A phenylalanine on a loop of the target, with acidic residues close by, lay at the center of the site. The target was an EfeO-type cupredoxin-like domain-containing protein from Alteromonadales, and the binder was a nanobody of 126 residues. All structures and binding outcomes described here were computed, not measured.

Target sequence: MSRNRLALALCLACAPAIALETRSIVLKNHLFSPQSIVVPARQKIRLVIENQDPAAEEFDSFDLNREKVLFPGRKSVIYIGPLEPGEYSFFGEFSPNTARGVVIAREELHAP

Starting nanobody: QVQLVESGGGLVQAGDSLRLSCAASGRPSSKSLDGWFRQALGKEREFVAVINLSGDRTYYTDSVKGRFTISRDNAKNTVYLQMNSLKPEDTAVYYCARRDKPTGLHPGSPGAYDYWGQGTQVTVSS

Here is the predicted structure of the unmutated complex.
Amino acid sequence: MSRNRLALALCLACAPAIALETRSIVLKNHLFSPQSIVVPARQKIRLVIENQDPAAEEFDSFDLNREKVLFPGRKSVIYIGPLEPGEYSFFGEFSPNTARGVVIAREELHAP
Amino acid sequence: QVQLVESGGGLVQAGDSLRLSCAASGRPSSKSLDGWFRQALGKEREFVAVINLSGDRTYYTDSVKGRFTISRDNAKNTVYLQMNSLKPEDTAVYYCARRDKPTGLHPGSPGAYDYWGQGTQVTVSS
């Protein structure tokens, strides 16, 4: 009992963490869901994208200056920002007419 | 204010090559995209290719992949479209376009671009 509580206390002293805003996106049937993703402006954002289709895809965005292969059945992490307020398109390179989305960077109403 | 001027169009035979140039009067920003579009008679303007400022990221419509190459020379503020293995279906007026900041629109959308050239005719005979 006491040894487990001591180990827990030591883990609490391990590291200060800077929490990144995280957004999850699913690719299925050649569609990103959600298609519109709201993020706070002027901070780094972690996107987690899971490809649930049987074929590879590629996340591509000139607005975000990012591209990453999305392997079937796997999650991929893409970091974006800090973004100025505005809209930033992205698409699937192999399904560009269907796999589309937008990141919307907005000012927060309160201090972050 | 950016002005874009295309050149290098003409009449060629199938299998030939042409190189189009787009000279710009204004300097691009770090977030600029430059693209090529084309419009065949009776059809809507369609996306051909796009390039970022550094030139390390490009994207092409499927029908031109492997045949067309977009490139740029930033010292000359000029964007090029090298068109190889030309086909009659490549016949169109070719327009260059530029946007200077993100738009939230797909780069293949004409609405994503603020500045347009006057166009140069490319005609490919069989």
């Amino acid at each position: 009992m006491s040894r487990n509580r001591l180990a827990l206390a030591l883990c609490l002293a391990c590291a200060p963490a800077i929490a990144l805003e995280t957004r999850s996106i699913v690719l299925k049937n050649h569609l990103f869901s959600p298609q519109s993703i709201v993020v706070p402006a002027r901070q780094k954002i972690r996107l987690v994208i899971e490809n649930q289709d049987p074929a590879a895809e590629e996340f591509d965005s000139f607005d975000l200056n990012r591209e990453k292969v999305l392997f079937p059945g796997r999650k991929s992490v893409i970091y974006i920002g800090p973004l100025e307020p505005g809209e930033y398109s992205f698409f699937g390179e192999f399904s560009p007419n269907t796999a589309r989305g937008v990141v919307i960077a907005r000012e927060e109403l309160h201090a972050p | 204010q950016v002005q874009l001027v295309e050149s290098g169009g003409g009449l060629v035979q199938a299998g030939d090559s042409l190189r189009l140039s787009c000279a710009a009067s204004g300097r691009p920003s770090s977030k600029s995209l430059d693209g090529w579009f084309r419009q065949a008679l009776g059809k809507e303007r369609e996306f051909v290719a796009v390039i970022n400022l550094s030139g390390d990221r490009t994207y092409y419509t499927d029908s031109v992949k492997g045949r067309f190459t977009i490139s740029r020379d930033n010292a000359k503020n000029t964007v090029y479209l090298q068109m190889n293995s030309l086909k009659p279906e490549d016949t169109a007026v070719y327009y260059c376009a530029r946007r200077d900041k993100p738009t939230g629109l797909h780069p293949g959308s004409p609405g994503a671009y603020d500045y347009w050239g006057q166009g140069t005719q490319v005609t490919v005979s069989s």

Residues are numbered sequentially along each chain, not by an antibody scheme. In the starting design, which served as the first lead, the nanobody surrounded target Phe62 with Leu33 from CDR1, Val50, Arg57 and Tyr59 from CDR2, and Pro107 from CDR3. Binder Arg57 and Arg99 formed salt bridges, while the CDR3 backbone ran alongside the target strand from Glu87 to Ser89.

In the first trial, Y59R/P102G was predicted to reduce affinity sharply compared with the starting design. Binder Tyr59 had rested against target Phe62 and Phe91, and Pro102 in CDR3 against target Asp63 and Tyr88. The variant could not be placed reliably. A charge beside aromatic rings and a more flexible loop were both plausible causes.

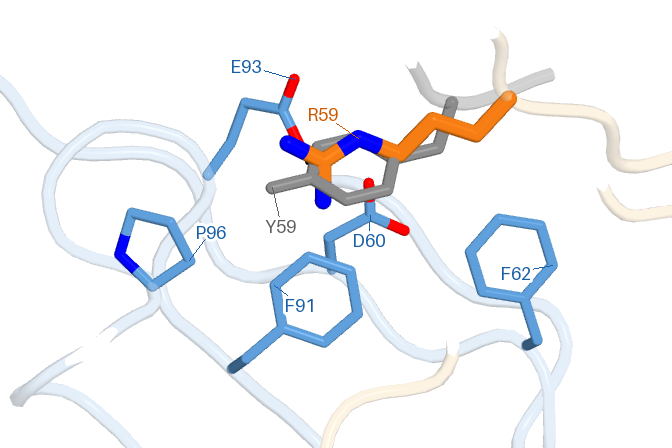
Y59R is shown near target Phe62 and Phe91, with the old side chain gray, the new one orange and target residues blue. The close-ups each come from a single predicted structure, whose polar contacts are dashed; only those that persist from model to model count as bonds in the text.

Following R57V, the nanobody was expected to bind far less tightly. Its Arg57 had formed salt bridges with target Asp60 and Glu67, hydrogen-bonded to Asn65 and the backbone of Ser61 and Arg66, and leaned on Phe62. No dependable binding mode emerged with valine, which probably lacked the reach and the polar groups to serve this acidic patch.

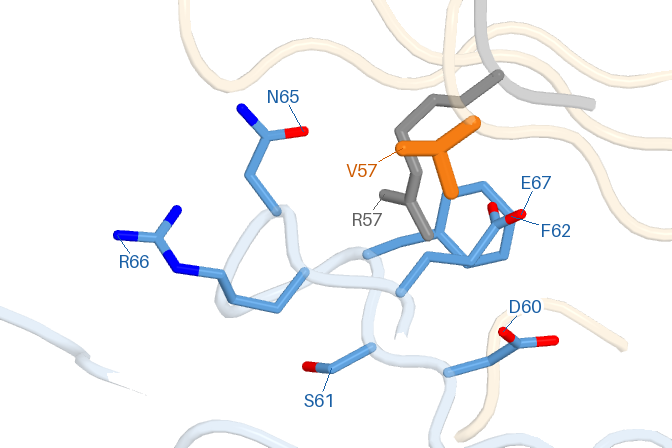
R57V is shown with target Asp60, Ser61, Phe62, Asn65, Arg66 and Glu67.

After L53W/Y59F, the modelled complex showed improved binding, and this variant became the current lead. In CDR2, Phe59 kept the contacts with target Phe62 and Phe91 and added Glu93 and Pro96, while binder Asn52 settled against Phe62. Losing the hydroxyl may have let the ring sit more snugly. Binder position 53 made no lasting contact before or after, although an indirect contribution could not be excluded.

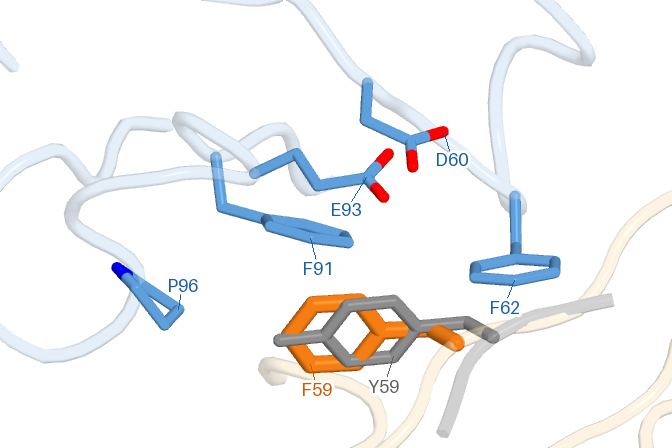
Y59F is shown among target Phe62, Phe91, Glu93 and Pro96.

With H106Y/P107D in CDR3, predicted binding moved upward, and both mutations were carried forward. Binder Tyr106 retained the histidine's contacts with target Phe91 and Arg100 and also reached Pro96. Binder Asp107 still touched target Phe62, but it lost Phe91 and sat near the like charge of Asp63. A gain at one position might therefore have masked a cost at the other.

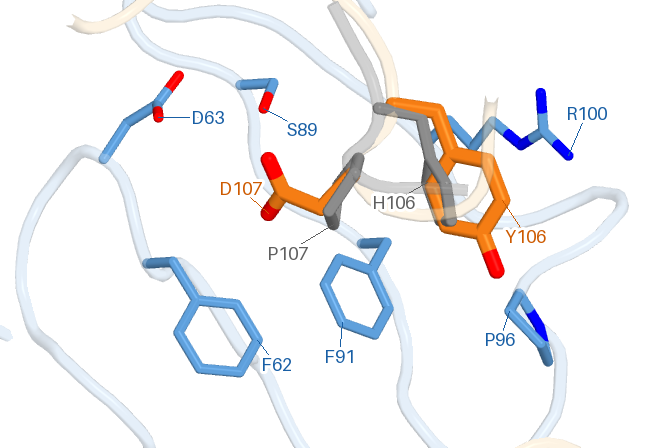
H106Y and P107D are shown with target Phe62, Asp63, Phe91, Pro96 and Arg100.

Against the current lead, the D107P variant won on computed affinity and took its place. Restoring proline recovered the contact with target Phe91 and removed the negative charge beside target Asp63, which regained its hydrogen bond from the backbone of binder Gly104. The only net change across this trial and the previous one was H106Y, so the tyrosine could now be credited with a gain of its own.

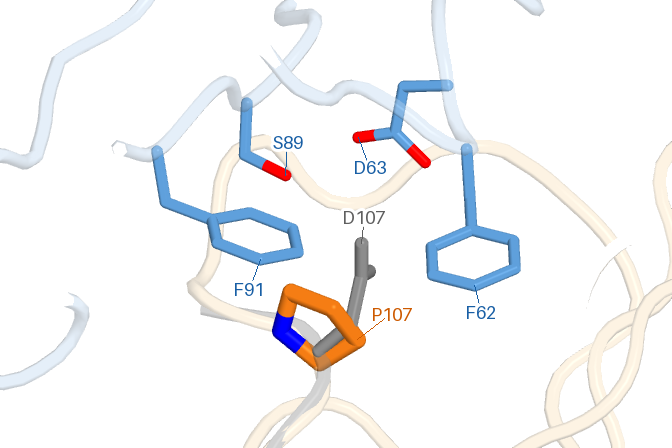
D107P is shown beside target Phe62, Asp63 and Phe91.

The prediction for L33R/G104N was that binding went steeply down. Binder Leu33 had touched target Phe62, and the backbone of binder Gly104 had hydrogen-bonded to target Asp63 and Glu87. With no trustworthy placement of the variant, the cause remained open: arginine may have disrupted a nonpolar contact, or asparagine may have crowded the closely paired backbones.

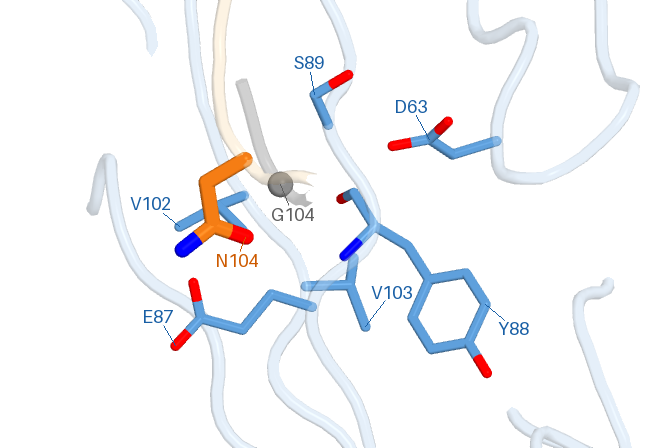
G104N, with the variant laid onto the earlier design's pose, is shown near target Asp63, Glu87, Tyr88 and Ser89.

V50M/P102R was predicted to reduce affinity compared with the current lead. Binder Met50 met target Phe62 as valine had, and binder Arg102 added a contact with target Glu87 and a hydrogen bond to Tyr88. However, binder Gly104 lost its backbone hydrogen bonds, and Pro107 came away from target Phe62. The new contacts seemed to come at the expense of how CDR3 was seated.

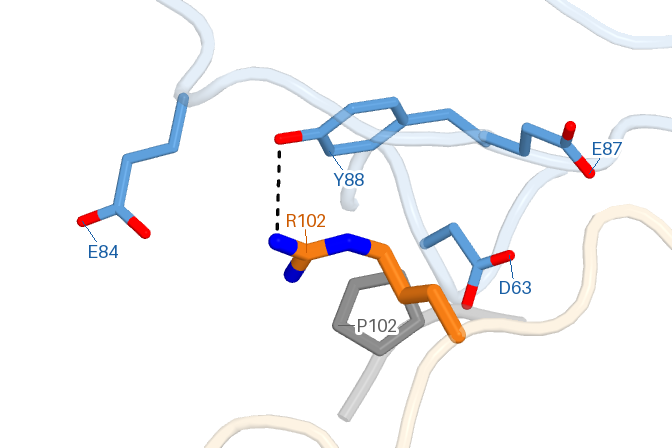
P102R is shown with target Asp63, Glu84, Glu87 and Tyr88.

Following P102G/Y106S, the nanobody was expected to hold the target much less tightly. The mutations removed the proline that lay against target Asp63 and Tyr88 and the ring that covered target Phe91, Pro96 and Arg100. The resulting pose was uncertain, but smaller side chains and a looser CDR3 could both have contributed.

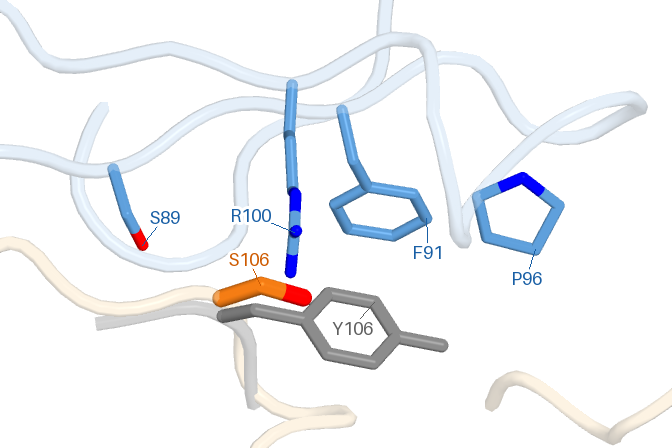
Y106S is shown near target Ser89, Phe91, Pro96 and Arg100.

After F59Y/Y106H, the modelled complex showed severely impaired binding. Both positions returned to their starting residues, giving up target Glu93 and Pro96, and binder Asn52 left target Phe62. Binder Trp53 was still present, so it evidently could not sustain the earlier gains without Phe59 and Tyr106.

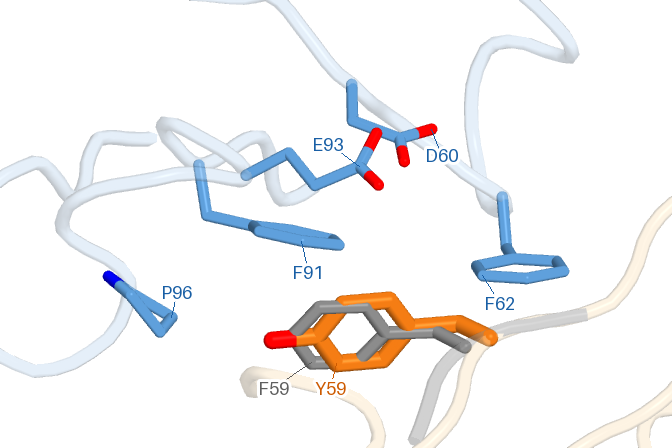
F59Y is shown among target Asp60, Phe62, Phe91, Glu93 and Pro96.

With T58S/Y106L, computed binding moved downward from the current lead. Position 58 in CDR2 only grazed target Phe62, whether threonine or serine. Binder Leu106 kept target Phe91 and Arg100 but missed Pro96, suggesting that a nonpolar side chain here also needed the reach of a large ring.

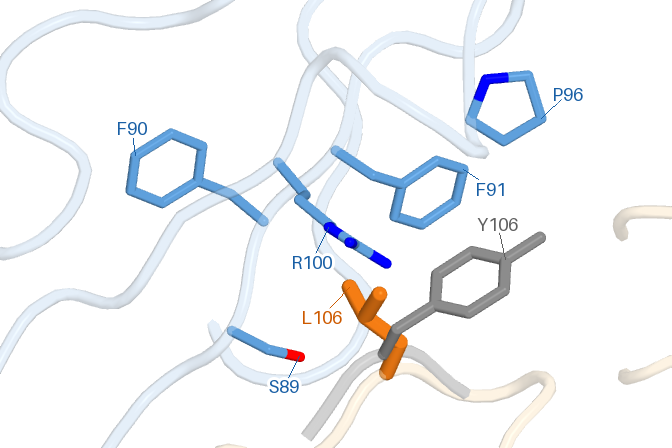
Y106L is shown with target Phe91, Pro96 and Arg100.

Against the current lead, the L105S/Y106K variant lost heavily on predicted affinity. The hydrogen bond from binder position 105 to target Ser89 survived, as it used the backbone. Binder Lys106, however, merely brushed target Ser89 and Arg100 and no longer covered Phe91 or Pro96. A flexible cation was probably a poor substitute for a ring beside an arginine, though the lost leucine may also have mattered.

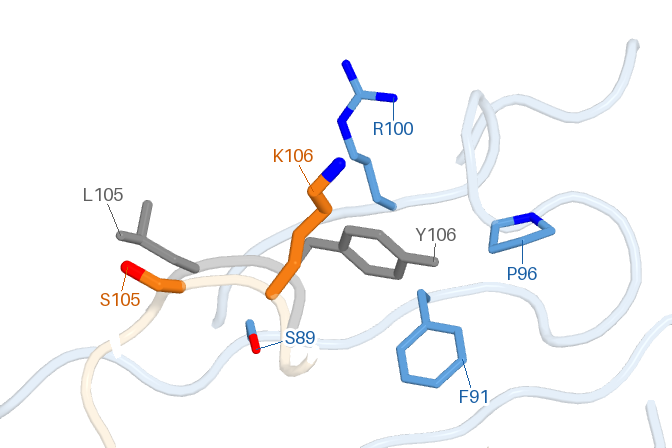
Y106K and L105S are shown beside target Ser89, Phe91, Pro96 and Arg100.

For R57Y/P102Y, the computed verdict was that binding fell a long way. Binder Tyr57 preserved the hydrogen bonds to the target backbone but could not replace the salt bridges with Asp60 and Glu67. Binder Tyr102 kept the proline's partners, while Gly104 lost its bond to target Asp63. A new salt bridge between binder Lys65 and target Glu93 apparently did not compensate.

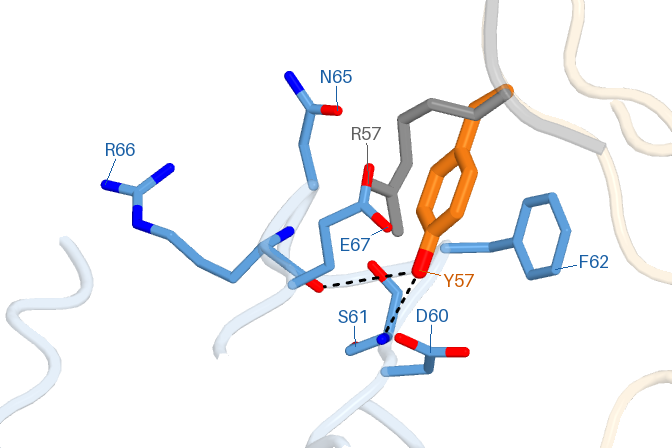
R57Y is shown with target Asp60, Ser61, Phe62, Arg66 and Glu67.

F59Y/Y106W was predicted to lower affinity relative to the current lead. Binder Trp106 touched the same target residues as tyrosine. Binder Tyr59 gained a hydrogen bond to the backbone of target Glu93 but lost Pro96, and binder Asn52 again parted from target Phe62. This fitted a preference for phenylalanine at position 59, although the bulk of tryptophan could have shared the blame.

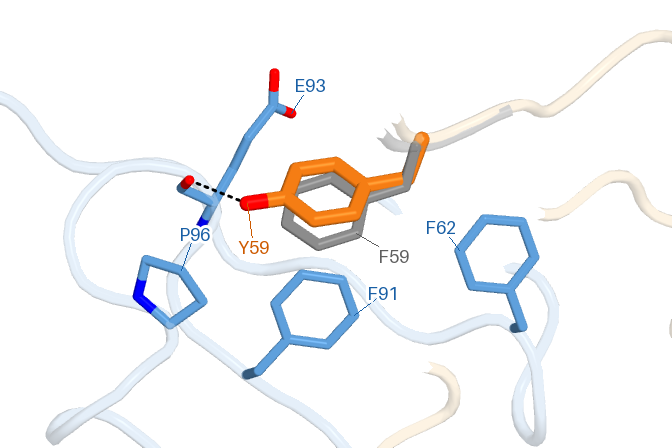
F59Y is shown near target Phe62, Phe91, Glu93 and Pro96.

Following R99K/G104A in CDR3, the nanobody was expected to bind more tightly, and it became the current lead. Its Lys99 maintained the salt bridge with target Asp63. Binder Ala104 exchanged the glycine's hydrogen bonds for packing against target Glu87, while the backbone of binder Thr103 now bonded to target Asp63 and to the backbone of Glu87 and Ser89. The loop appeared to pair better with the target strand, but neither mutation was tested alone.

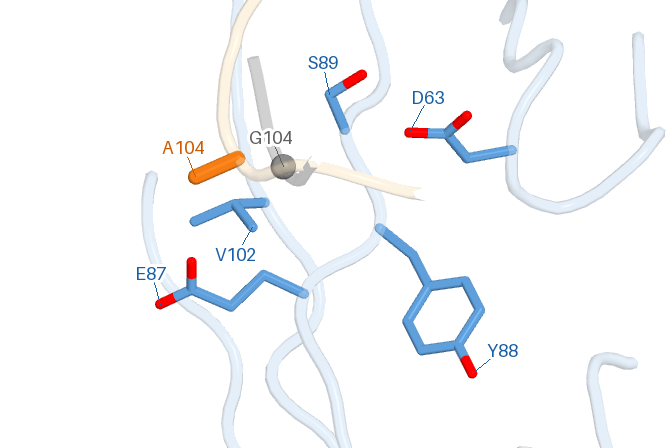
G104A is shown alongside target Asp63, Glu87, Tyr88 and Ser89.

After Y106N, the modelled complex showed impaired binding. Binder Asn106 remained against target Phe91 and Arg100 but fell short of Pro96, just as histidine and leucine had. As a single mutation, it directly supported tyrosine here, probably because that ring spanned the whole patch.

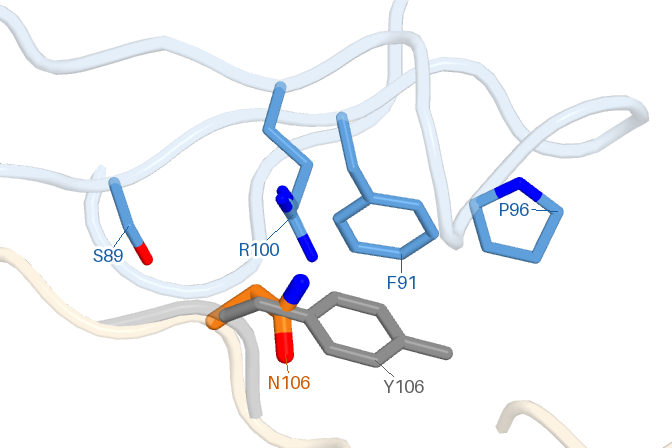
Y106N is shown with target Ser89, Phe91, Pro96 and Arg100.

With S29P/P107Y, predicted binding moved far downward. Position 29 in CDR1 had no persistent target contact in either form, and binder Tyr107 touched target Phe62 and Phe91 as proline had. The contacts did not explain the loss, though a change in the shape of either loop was possible.

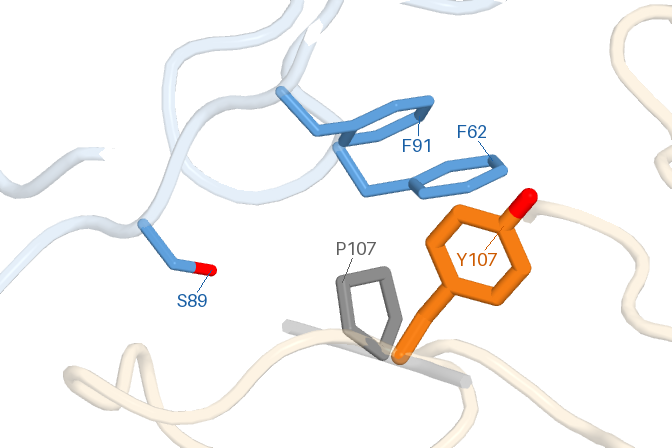
P107Y is shown beside target Phe62, Ser89 and Phe91.

Against the current lead, the R57W/L105P variant lost by a wide margin on computed affinity, and no reliable complex was found. Tryptophan could not supply the charge that binder Arg57 had offered target Asp60 and Glu67. Proline, which has no backbone amide hydrogen, may also have disturbed the bond from binder position 105 to target Ser89.

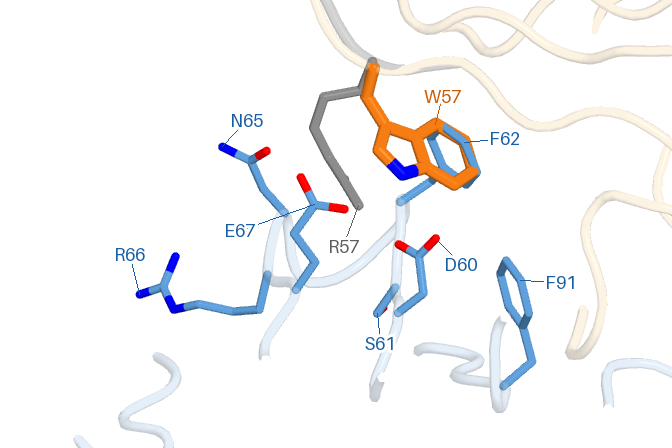
R57W, with the variant laid onto the earlier design's pose, is shown near target Asp60, Phe62 and Glu67.

The prediction for R57Q/P102S was that binding went down. Binder Gln57 reached target Asp60 and Glu67, but with neutral hydrogen bonds in place of salt bridges, and it lost the bond to the Arg66 backbone. Binder Ser102 still touched target Asp63 and Tyr88. Polarity seemed only a partial substitute for charge, though losing the proline's rigidity may have added to the cost.

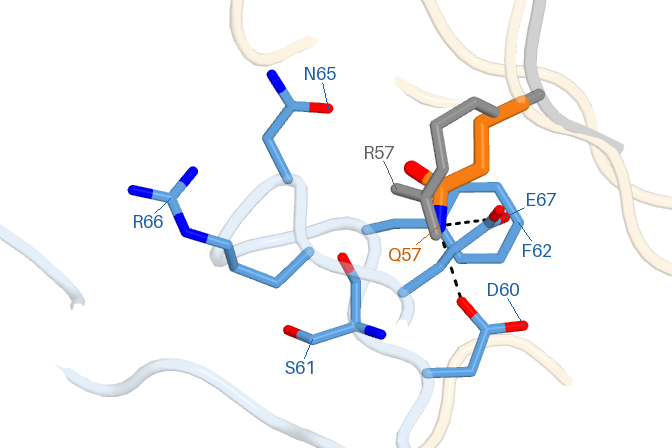
R57Q is shown with target Asp60, Ser61, Phe62, Arg66 and Glu67.

F59L/T103K was predicted to reduce affinity compared with the current lead. Binder Leu59 held on to target Phe62 and Phe91 but lost Glu93 and Pro96. Binder Lys103 kept the threonine's backbone bonds and added another to target Ser89. Reduced packing at position 59 was the more visible explanation, although the mutations were not separated.

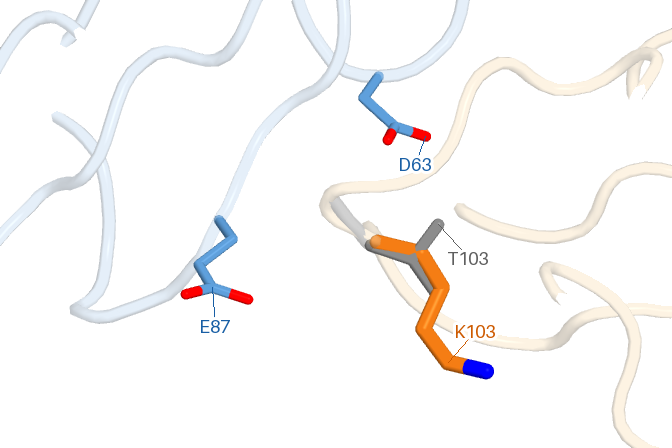
T103K is shown next to target Asp63 and Glu87.

The best design overall was the lead established by R99K/G104A. It carried L53W/Y59F/R99K/G104A/H106Y and was predicted to bind far better than the starting nanobody, through a confidently modelled interface.

Final nanobody: QVQLVESGGGLVQAGDSLRLSCAASGRPSSKSLDGWFRQALGKEREFVAVINWSGDRTFYTDSVKGRFTISRDNAKNTVYLQMNSLKPEDTAVYYCARKDKPTALYPGSPGAYDYWGQGTQVTVSS

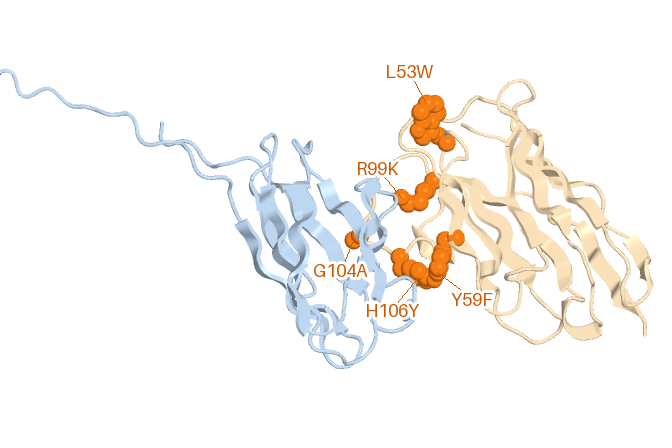
The whole final complex is shown with the target pale blue, the binder pale orange and the side chains that differ from the start as orange spheres.

Taken together, the predictions favored a binder that enclosed target Phe62 with Leu33, Val50, Asn52, Phe59 and Pro107, and that extended aromatic rings across target Phe91 to Pro96. Phenylalanine served best at binder position 59 and tyrosine at 106. The target's acidic residues were best met with positive charge, from Arg57 for Asp60 and Glu67 and from Lys99 for Asp63. Along the target strand from Glu87 to Ser89, the preferred CDR3 combined Pro102 and a small residue at 104 with backbone hydrogen bonds from positions 103 and 105.

The predictions disfavored variants that replaced binder Arg57 or Pro102, gave up the rings at 59 or 106, or put charge into the nonpolar contacts around target Phe62 and Phe91. Several of these lessons rested on paired mutations, but an extra hydrogen bond or salt bridge repeatedly failed to improve predicted binding when established contacts were lost along the way.